Designing a minibinder against a Pedobacter immunity protein

The target is immunity protein 50 of a polymorphic toxin system from Pedobacter, or possibly one domain of it.

Target sequence: MNLSFTAEIDGKPSFFKEKILLSLGTVGLPDLKPKLHTIRRTRAEATGDPRAPEWQQGMVIDFCISTAAGQEIPFGPKIRCTGIQNICICAIGNSLPEIHIDGHELDVVQIRELAVNDGFENLEDFLNYFQGNFSGLLIHWTKKRY

Starting binder, 69 residues: LPTLASLSRKNQRRVAQATGSDPARTRRVGQLFSEEFRRLGPPRGEAQMEAFKKIALIRALERFFDELQ

A model of the two together, with the target as the first chain:
């Protein structure tokens, strides 16, 4: 099943392709940290079809980069989803959000870890990307769990 | 300048999580928070004051985590 990643965030390169390839051991990039997972809405919500099949462990992931021009370019080896966790991000006014994974709240050390492992450079970039309330899936292709 | 004591109770708990409630580490986060808040310039009203505290805290925590590496 296709899993598409933006090439840019706010007009700057995301480096998601490079970070994913690093996580798979296919490249060595000394100044990048690997992207171990992605955070997505359910397939039913994303497609508007309540019968849409959902991501699950063992499914083949077809990685694609989505360019600014709207092209979908496949990359990397075919690998399998290693697991799924539920994630909720609860916006709290002018406070840092609450983040729950599989029903337990992350502490702030774990929130920073989640941000870096999701391919963001720092906590601020992650929180700016995930503003507001969010409910969905953490889709894994490594052993990392929260 | 606002201090860590001006943060919400939830955000004060997050500082405690990051520092392990260690007094020296808490003072360091407080220094970083004041620096980051000052860099944003003076807020224009209460809504911006609260937004600047949040931004300053996020940046202070990130700098603190980088120092631990």
């Amino acid at each position: 099943m296709n899993l598409s990643f933006t090439a840019e965030i706010d007009g700057k390169p995301s480096f998601f392709k490079e970070k994913i390839l690093l996580s798979l051991g296919t490249v060595g990039l000394p100044d990048l940290k690997p992207k171990l997972h992605t955070i997505r809405r359910t397939r039913a919500e994303a497609t508007g079809d309540p019968r849409a099949p959902e991501w699950q462990q063992g499914m083949v992931i077809d990685f694609c980069i989505s360019t600014a021009a709207g092209q979908e370019i496949p990359f990397g080896p075919k690998i399998r989803c290693t697991g799924i966790q539920n994630i909720c991000i609860c916006a709290i006014g002018n406070s840092l959000p609450e983040i729950h994974i599989d029903g337990h709240e992350l502490d702030v050390v774990q929130i920073r870890e989640l941000a870096v492992n999701d391919g963001f450079e720092n906590l601020e970039d992650f929180l700016n990307y995930f503003q507001g309330n969010f409910s969905g899936l953490l889709i894994h292709w490594t052993k990392k769990r929260y | 300048l606002p201090t860590l004591a001006s943060l919400s109770r939830k955000n004060q708990r997050r500082v405690a999580q990051a520092t392990g409630s260690d007094p020296a580490r808490t003072r360091r986060v407080g220094q970083l928070f004041s620096e980051e808040f000052r860099r944003l310039g003076p807020p224009r009203g209460e809504a911006q004051m609260e937004a600047f505290k949040k931004i300053a805290l996020i940046r202070a925590l990130e700098r603190f985590f980088d120092e631990l590496q």

The site on the target includes a loop from Ile92 to Pro97, the acidic Glu98, Glu105 and Asp107, a helical patch with Val108, Val109 and Arg112, and a stretch from Asn122 to Leu127. The binder faces it with helices 1 and 3.

All structures here are computer models, and every effect on binding is predicted by scoring their interfaces, with nothing measured. Each mutant changes the binder and is compared with the parent sequence, meaning the best design so far.

What does p.Ala51Pro do in helix 3?

Result: The mutation is predicted to be severely damaging. Binder Ala51 only grazes target Asn94, yet the mutant has no reliable bound model. Proline lacks a backbone amide hydrogen, so it probably disturbs the helix.

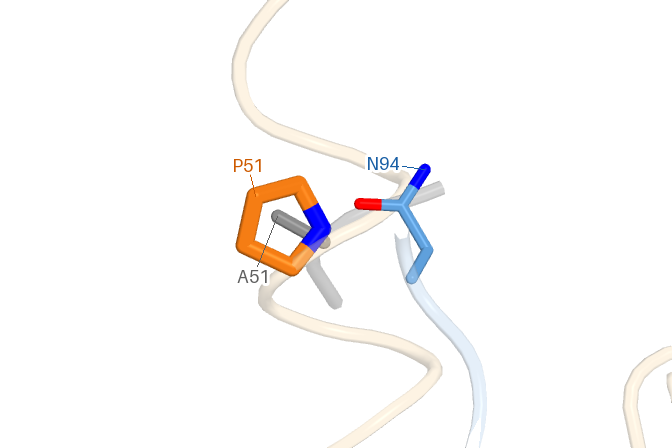
The p.Ala51Pro mutation beside target Asn94, with the old side chain gray, the new one orange and target residues blue. Each close-up shows one of several predicted models, with close polar atoms joined by dashes; only those that persist from model to model count as bonds in the text.

How does the charge reversal p.Lys10Glu in helix 1 fare?

Result: It is predicted to boost binding, and the mutant becomes the parent sequence. Lys10 lies against target Ile92 and forms salt bridges with Glu98 and Glu105. Glu10 instead rests on target Ser95, with those acids still close, which would normally be unfavorable.

The neighbors may explain the gain. Binder Arg13 now pairs with target Glu105, binder Ser8 hydrogen-bonds to target Ser95, and binder Asn11 to the backbone of target Asn94. Meanwhile, binder Asn11 and Arg14 lose their bonds to Ser95, and Arg14 its bond to the target Leu96 backbone.

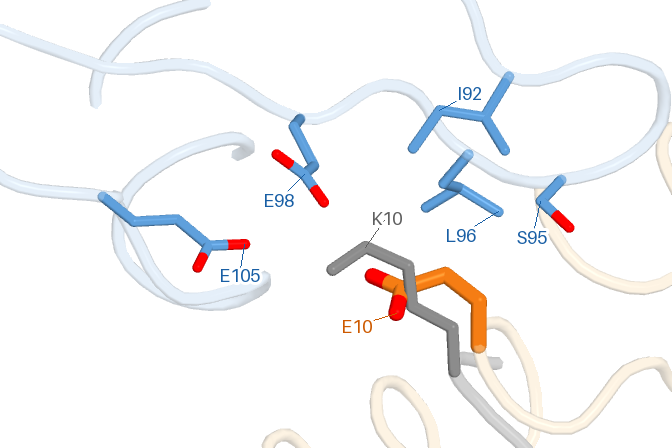
The p.Lys10Glu mutation with target Ile92, Ser95, Leu96, Glu98 and Glu105.

What follows from shortening a helix 1 amide with p.Gln17Asn?

Result: The mutant scores far below the parent sequence. Gln17 leans on target Asp107 and hydrogen-bonds to the Val108 backbone. Asparagine may be too short to reach, although no dependable complex emerges to show this.

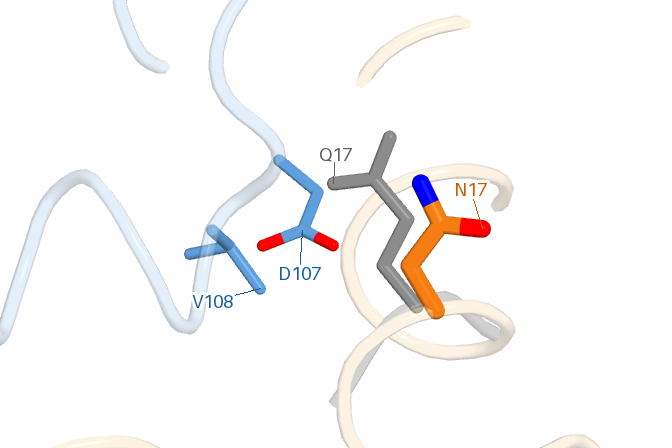
The p.Gln17Asn mutation overlaid on the parent's pose, with target Asp107 and Val108.

What is the effect of p.Phe65Leu in helix 3?

Result: Predicted binding diminishes. The Phe65 ring covers target Val108, Val109 and Arg112, whereas leucine reaches only Val109 and Arg112. Binder Arg14 also loses touch with Val108, so this greasy patch seems less well buried.

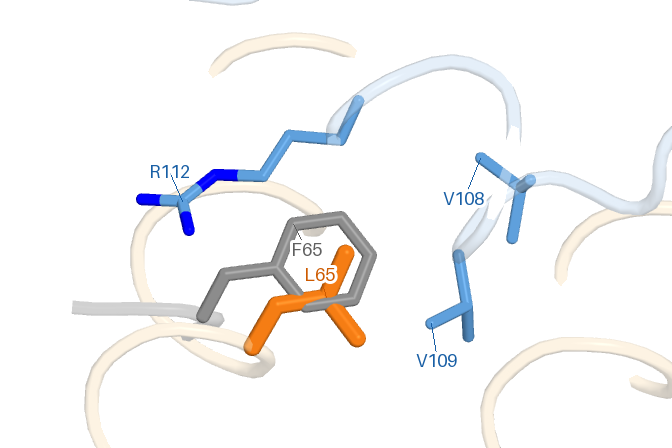
The p.Phe65Leu mutation with target Val108, Val109 and Arg112.

How does helix 1 respond to p.Asn11His?

Result: A large drop in binding is predicted, and the mutant cannot be placed with confidence. Asn11 sits against target Ser95 and hydrogen-bonds to the backbone of Asn94 and Leu96. A bulkier ring may fit this loop poorly.

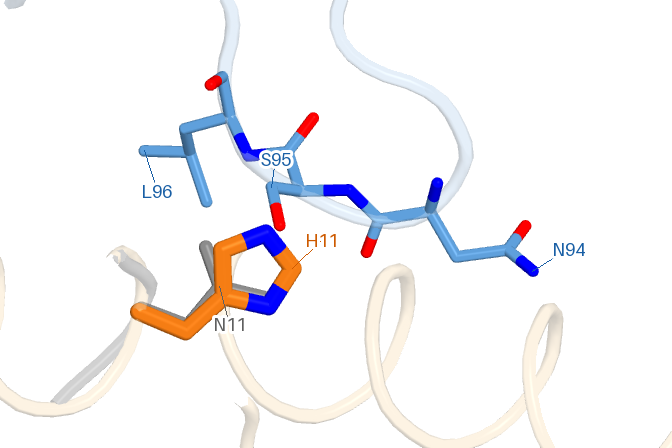
The p.Asn11His mutation overlaid on the parent's pose, with target Asn94, Ser95 and Leu96.

What about p.Leu57Met, a hydrophobic exchange in helix 3?

Result: It is predicted to be highly damaging. Leu57 nestles against target Leu96, while the mutant's placement is uncertain. Leucine's compact, branched shape may suit this spot better than a long, flexible chain.

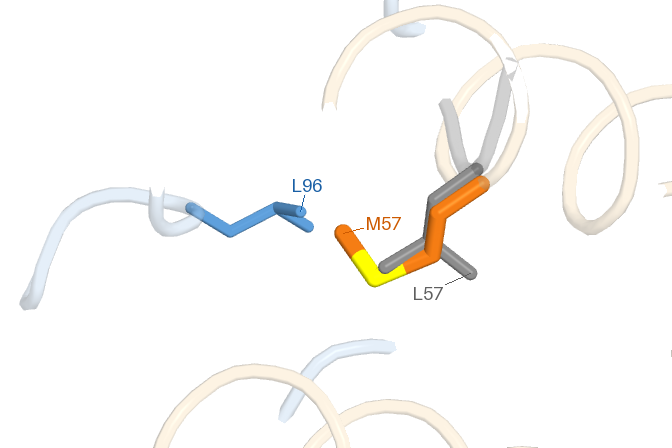
The p.Leu57Met mutation overlaid on the parent's pose, with target Leu96.

What happens at the target loop with p.Asn11Met?

Result: This mutant scores well below the parent sequence and yields no trustworthy complex. Methionine cannot reproduce the amide's hydrogen bonds to target Asn94 and Leu96, which may matter in this parent.

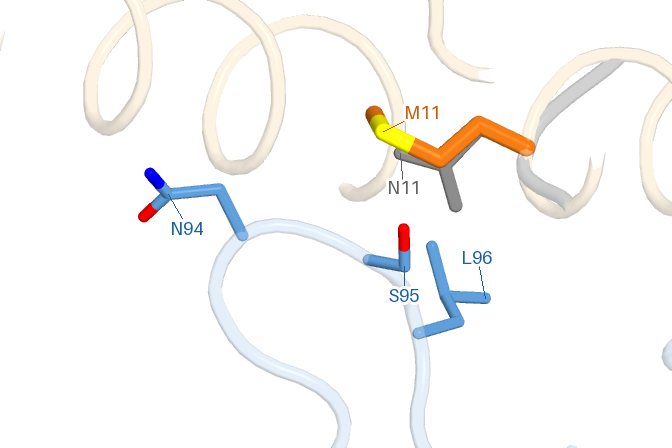
The p.Asn11Met mutation overlaid on the parent's pose, with target Asn94, Ser95 and Leu96.

How does p.Ile55His in helix 3 compare?

Result: Predicted binding falls sharply, leaving no convincing bound model. Ile55 merely brushes target Glu124, so its contacts do not explain the loss.

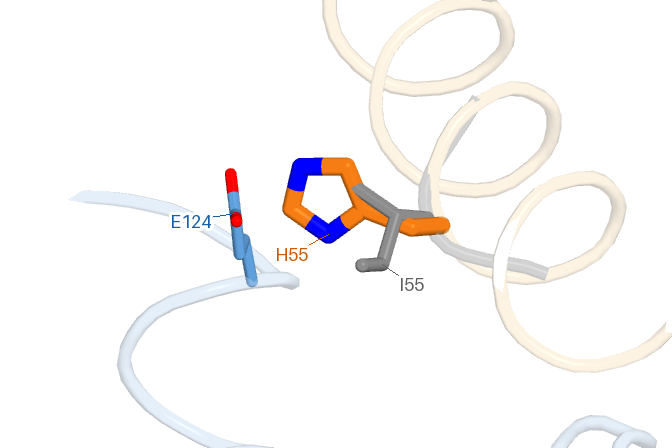
The p.Ile55His mutation overlaid on the parent's pose, with target Glu124.

What comes of placing a ring in helix 1 with p.Arg14Tyr?

Result: The mutation is predicted to be strongly advantageous and joins p.Lys10Glu in the parent sequence. Like Arg14, Tyr14 contacts target Leu96 and Val108 and hydrogen-bonds to the Pro97 backbone. The arginine's salt bridge with target Glu105 disappears, while binder Glu10 gains contact with target Ile92. A rigid aromatic ring plausibly fills the space between the hydrophobic side chains better than a flexible, charged one.

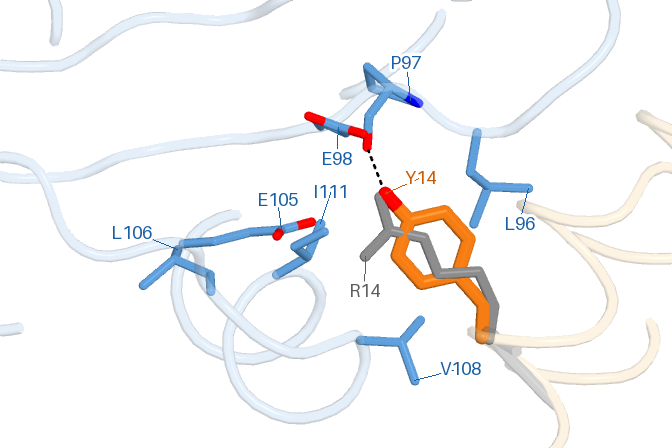
The p.Arg14Tyr mutation with target Leu96, Pro97, Glu105, Val108 and nearby residues.

What does the extra bulk of p.Leu57Trp do?

Result: It greatly diminishes predicted binding. Despite its size, tryptophan makes only glancing contact with target Leu96, where leucine sits snugly. Binder Ser8 and Lys54 both let go of target Ser95, though binder Asn11 gains a hydrogen bond to it. The ring may unsettle the fit along the loop.

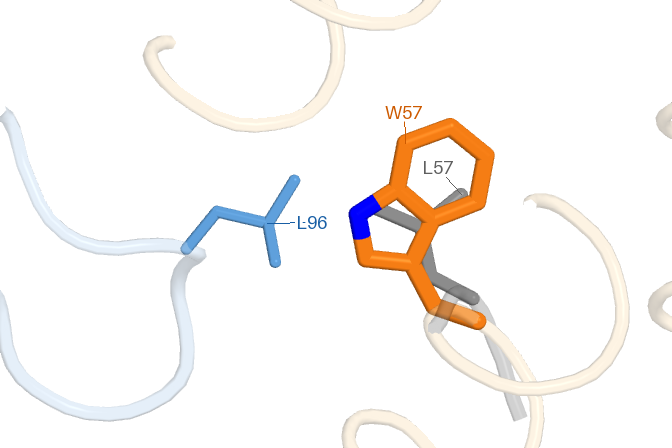
The p.Leu57Trp mutation with target Leu96.

How does p.Lys54His in helix 3 turn out?

Result: The mutant scores below the parent sequence. Histidine still touches target Asn94 and Ser95 but lacks the lysine's hydrogen bond to the Ser95 backbone. Binder Leu57 and Ile58 also part from target Leu96, and binder Glu10 from Ser95, suggesting that lysine helps seat the binder on this loop.

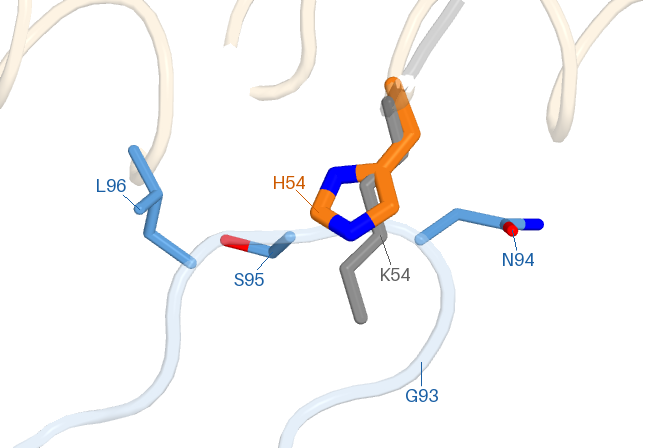
The p.Lys54His mutation with target Gly93, Asn94, Ser95 and Leu96.

What if the helix 3 side chain is trimmed with p.Phe65Ala?

Result: The predicted damage is severe, and no credible pose is found. A methyl group is unlikely to cover target Val108, Val109 and Arg112 as the ring does. The order of phenylalanine, leucine, then alanine suggests that hydrophobic area matters here.

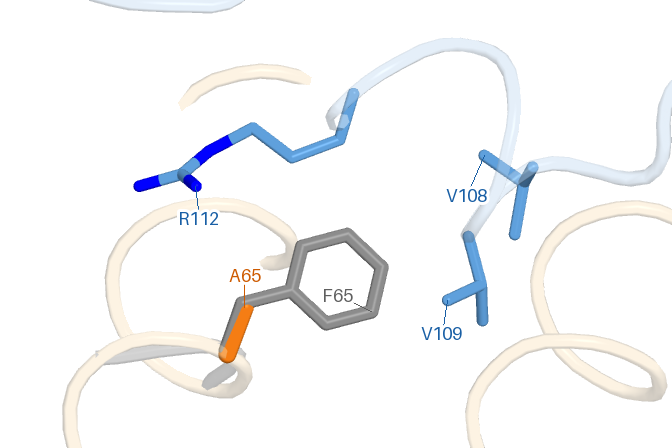
The p.Phe65Ala mutation overlaid on the parent's pose, with target Val108, Val109 and Arg112.

What does shortening a helix 3 acid with p.Glu62Asp do?

Result: Predicted binding improves, so the mutation is carried into the parent sequence. In the outgoing parent, Glu62 touches target Asn122 and hydrogen-bonds to the Leu123 backbone. Asp62 keeps these contacts and adds a salt bridge with target Arg112, packing against Leu123 and a bond to the Glu124 backbone. The shorter chain seems to position its carboxylate well at the start of a target helix, where free backbone amides welcome negative charge.

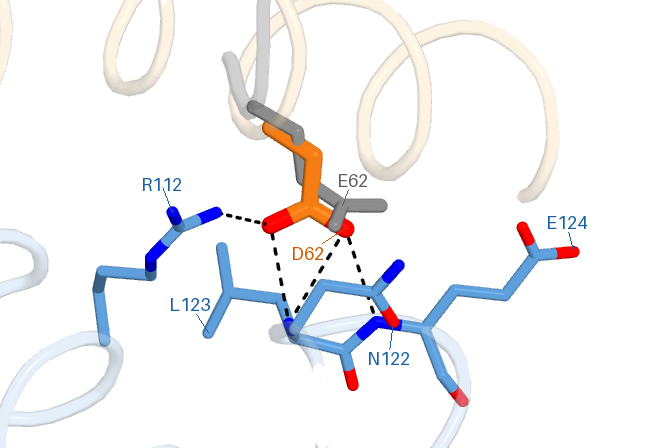
The p.Glu62Asp mutation with target Arg112, Asn122, Leu123 and Glu124.

How does p.Glu50Asn in helix 3 fare?

Result: It is predicted to be tolerated, with no real gain, and is not kept. Both side chains rest against target Asn94, so the charge appears dispensable.

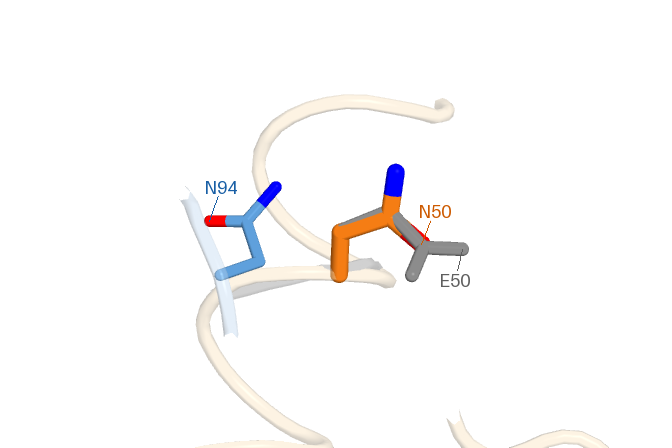
The p.Glu50Asn mutation with target Asn94.

What does p.Asn11Met do now that the parent sequence carries Tyr14 and Asp62?

Result: This time it scores about level with the parent sequence, which stays unchanged. The asparagine's bonds to the target Asn94 and Leu96 backbone vanish, as does the bond from binder Ser8 to target Ser95. In exchange, Met11 and binder Lys54 pack against Leu96, and binder Glu10 is no longer near target Glu98 and Glu105. Stronger anchoring elsewhere may permit a trade that the earlier parent could not support.

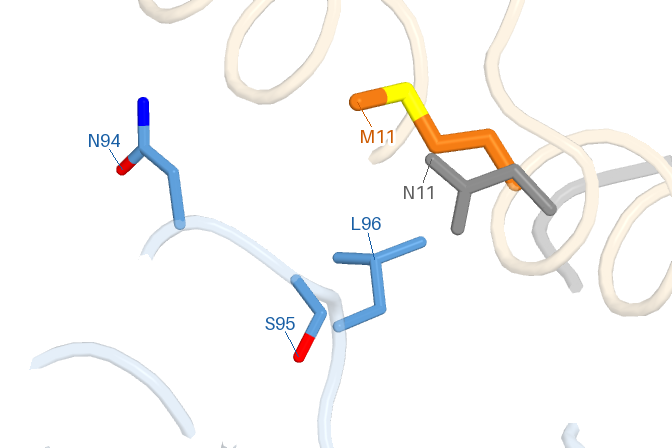
The p.Asn11Met mutation with target Asn94, Ser95 and Leu96.

What is the effect of removing a charge with p.Asp62Asn?

Result: The mutant scores far below the parent sequence. Asparagine retains the contacts with target Asn122 and Leu123 but loses the Arg112 salt bridge and the Glu124 backbone bond. Since the two side chains are nearly the same size, the charged carboxylate is probably what counts.

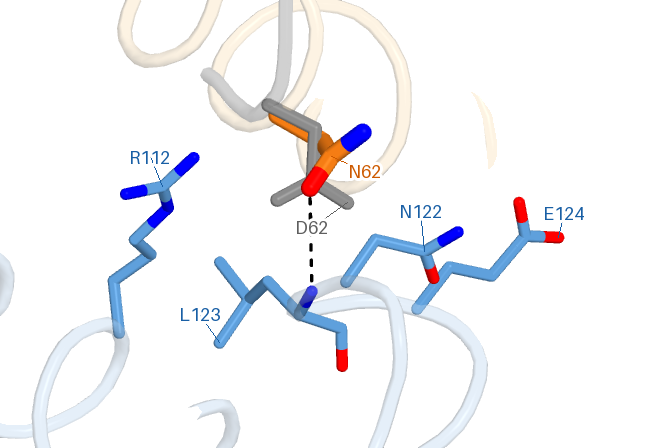
The p.Asp62Asn mutation with target Arg112, Asn122, Leu123 and Glu124.

How does p.Leu57Trp behave alongside Asp62?

Result: It is again predicted to be damaging, though less so. Tryptophan now packs against target Leu96, as leucine does, and binder Leu61 reaches target Leu123. A hydrogen bond to target Ser95 is lost from binder Ser8 and gained by Asn11. These contacts do not clearly account for the decline.

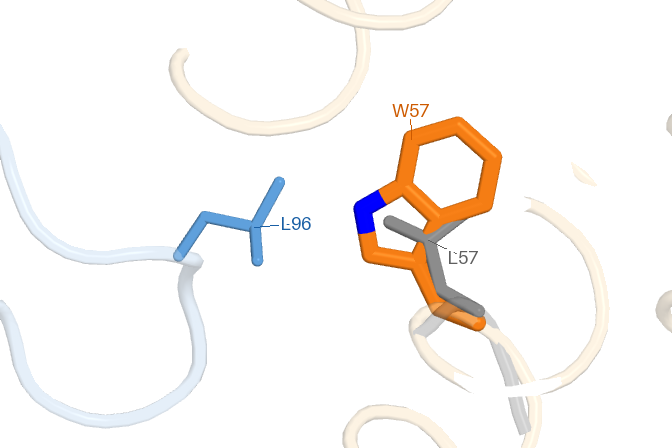
The p.Leu57Trp mutation with target Leu96.

What follows from removing a hydroxyl with p.Tyr14Phe?

Result: Predicted binding is essentially unchanged, and tyrosine stays. Phenylalanine keeps the packing against target Leu96 and Val108 but loses the Pro97 backbone bond, while binder Arg13 gains a salt bridge with target Glu98. This suggests that the ring matters more than the hydroxyl.

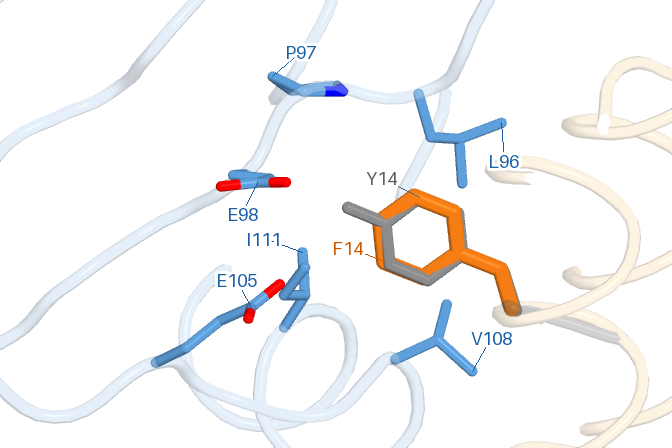
The p.Tyr14Phe mutation with target Leu96, Pro97, Val108 and nearby residues.

The best design overall is p.Lys10Glu + p.Arg14Tyr + p.Glu62Asp. It scores far above the starting binder, and its interface is modelled with confidence.

Final sequence: LPTLASLSRENQRYVAQATGSDPARTRRVGQLFSEEFRRLGPPRGEAQMEAFKKIALIRALDRFFDELQ

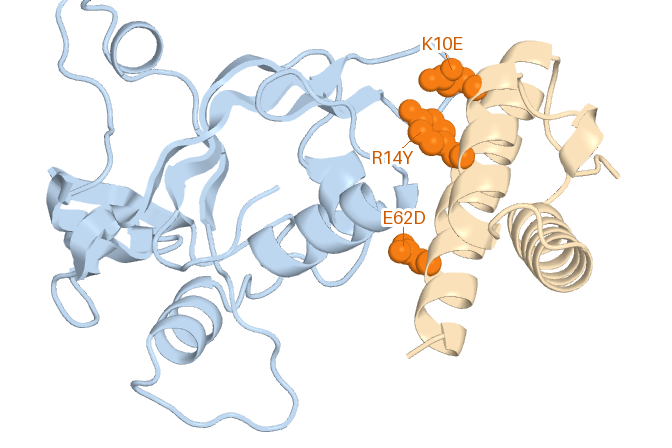
The whole final complex, with the target pale blue, the binder pale orange and the side chains that differ from the start as orange spheres.

For this target, the predictions favor hydrophobic cover held in place by well-positioned polar groups. Binder position 14 wants an aromatic ring against target Leu96 and Val108, position 57 a leucine against Leu96, and position 65 a large ring over Val108, Val109 and Arg112. Position 62 does best with aspartate, which engages target Arg112 and the backbone of Leu123 and Glu124. Binder Gln17 and Lys54, both bonded to target backbone, are worth keeping. Binder Ile58, Arg59 and Asp66 also contact the target but are untested.

Glutamate is favored over lysine at binder position 10 despite the nearby target acids, possibly through its neighbors. Position 50 accepts asparagine, while position 11 accepts methionine only in the later parent, making asparagine the safer choice there. The predictions argue against proline at 51, histidine at 11, 54 or 55, methionine or tryptophan at 57, shorter side chains at 17 or 65, and loss of the negative charge at 62.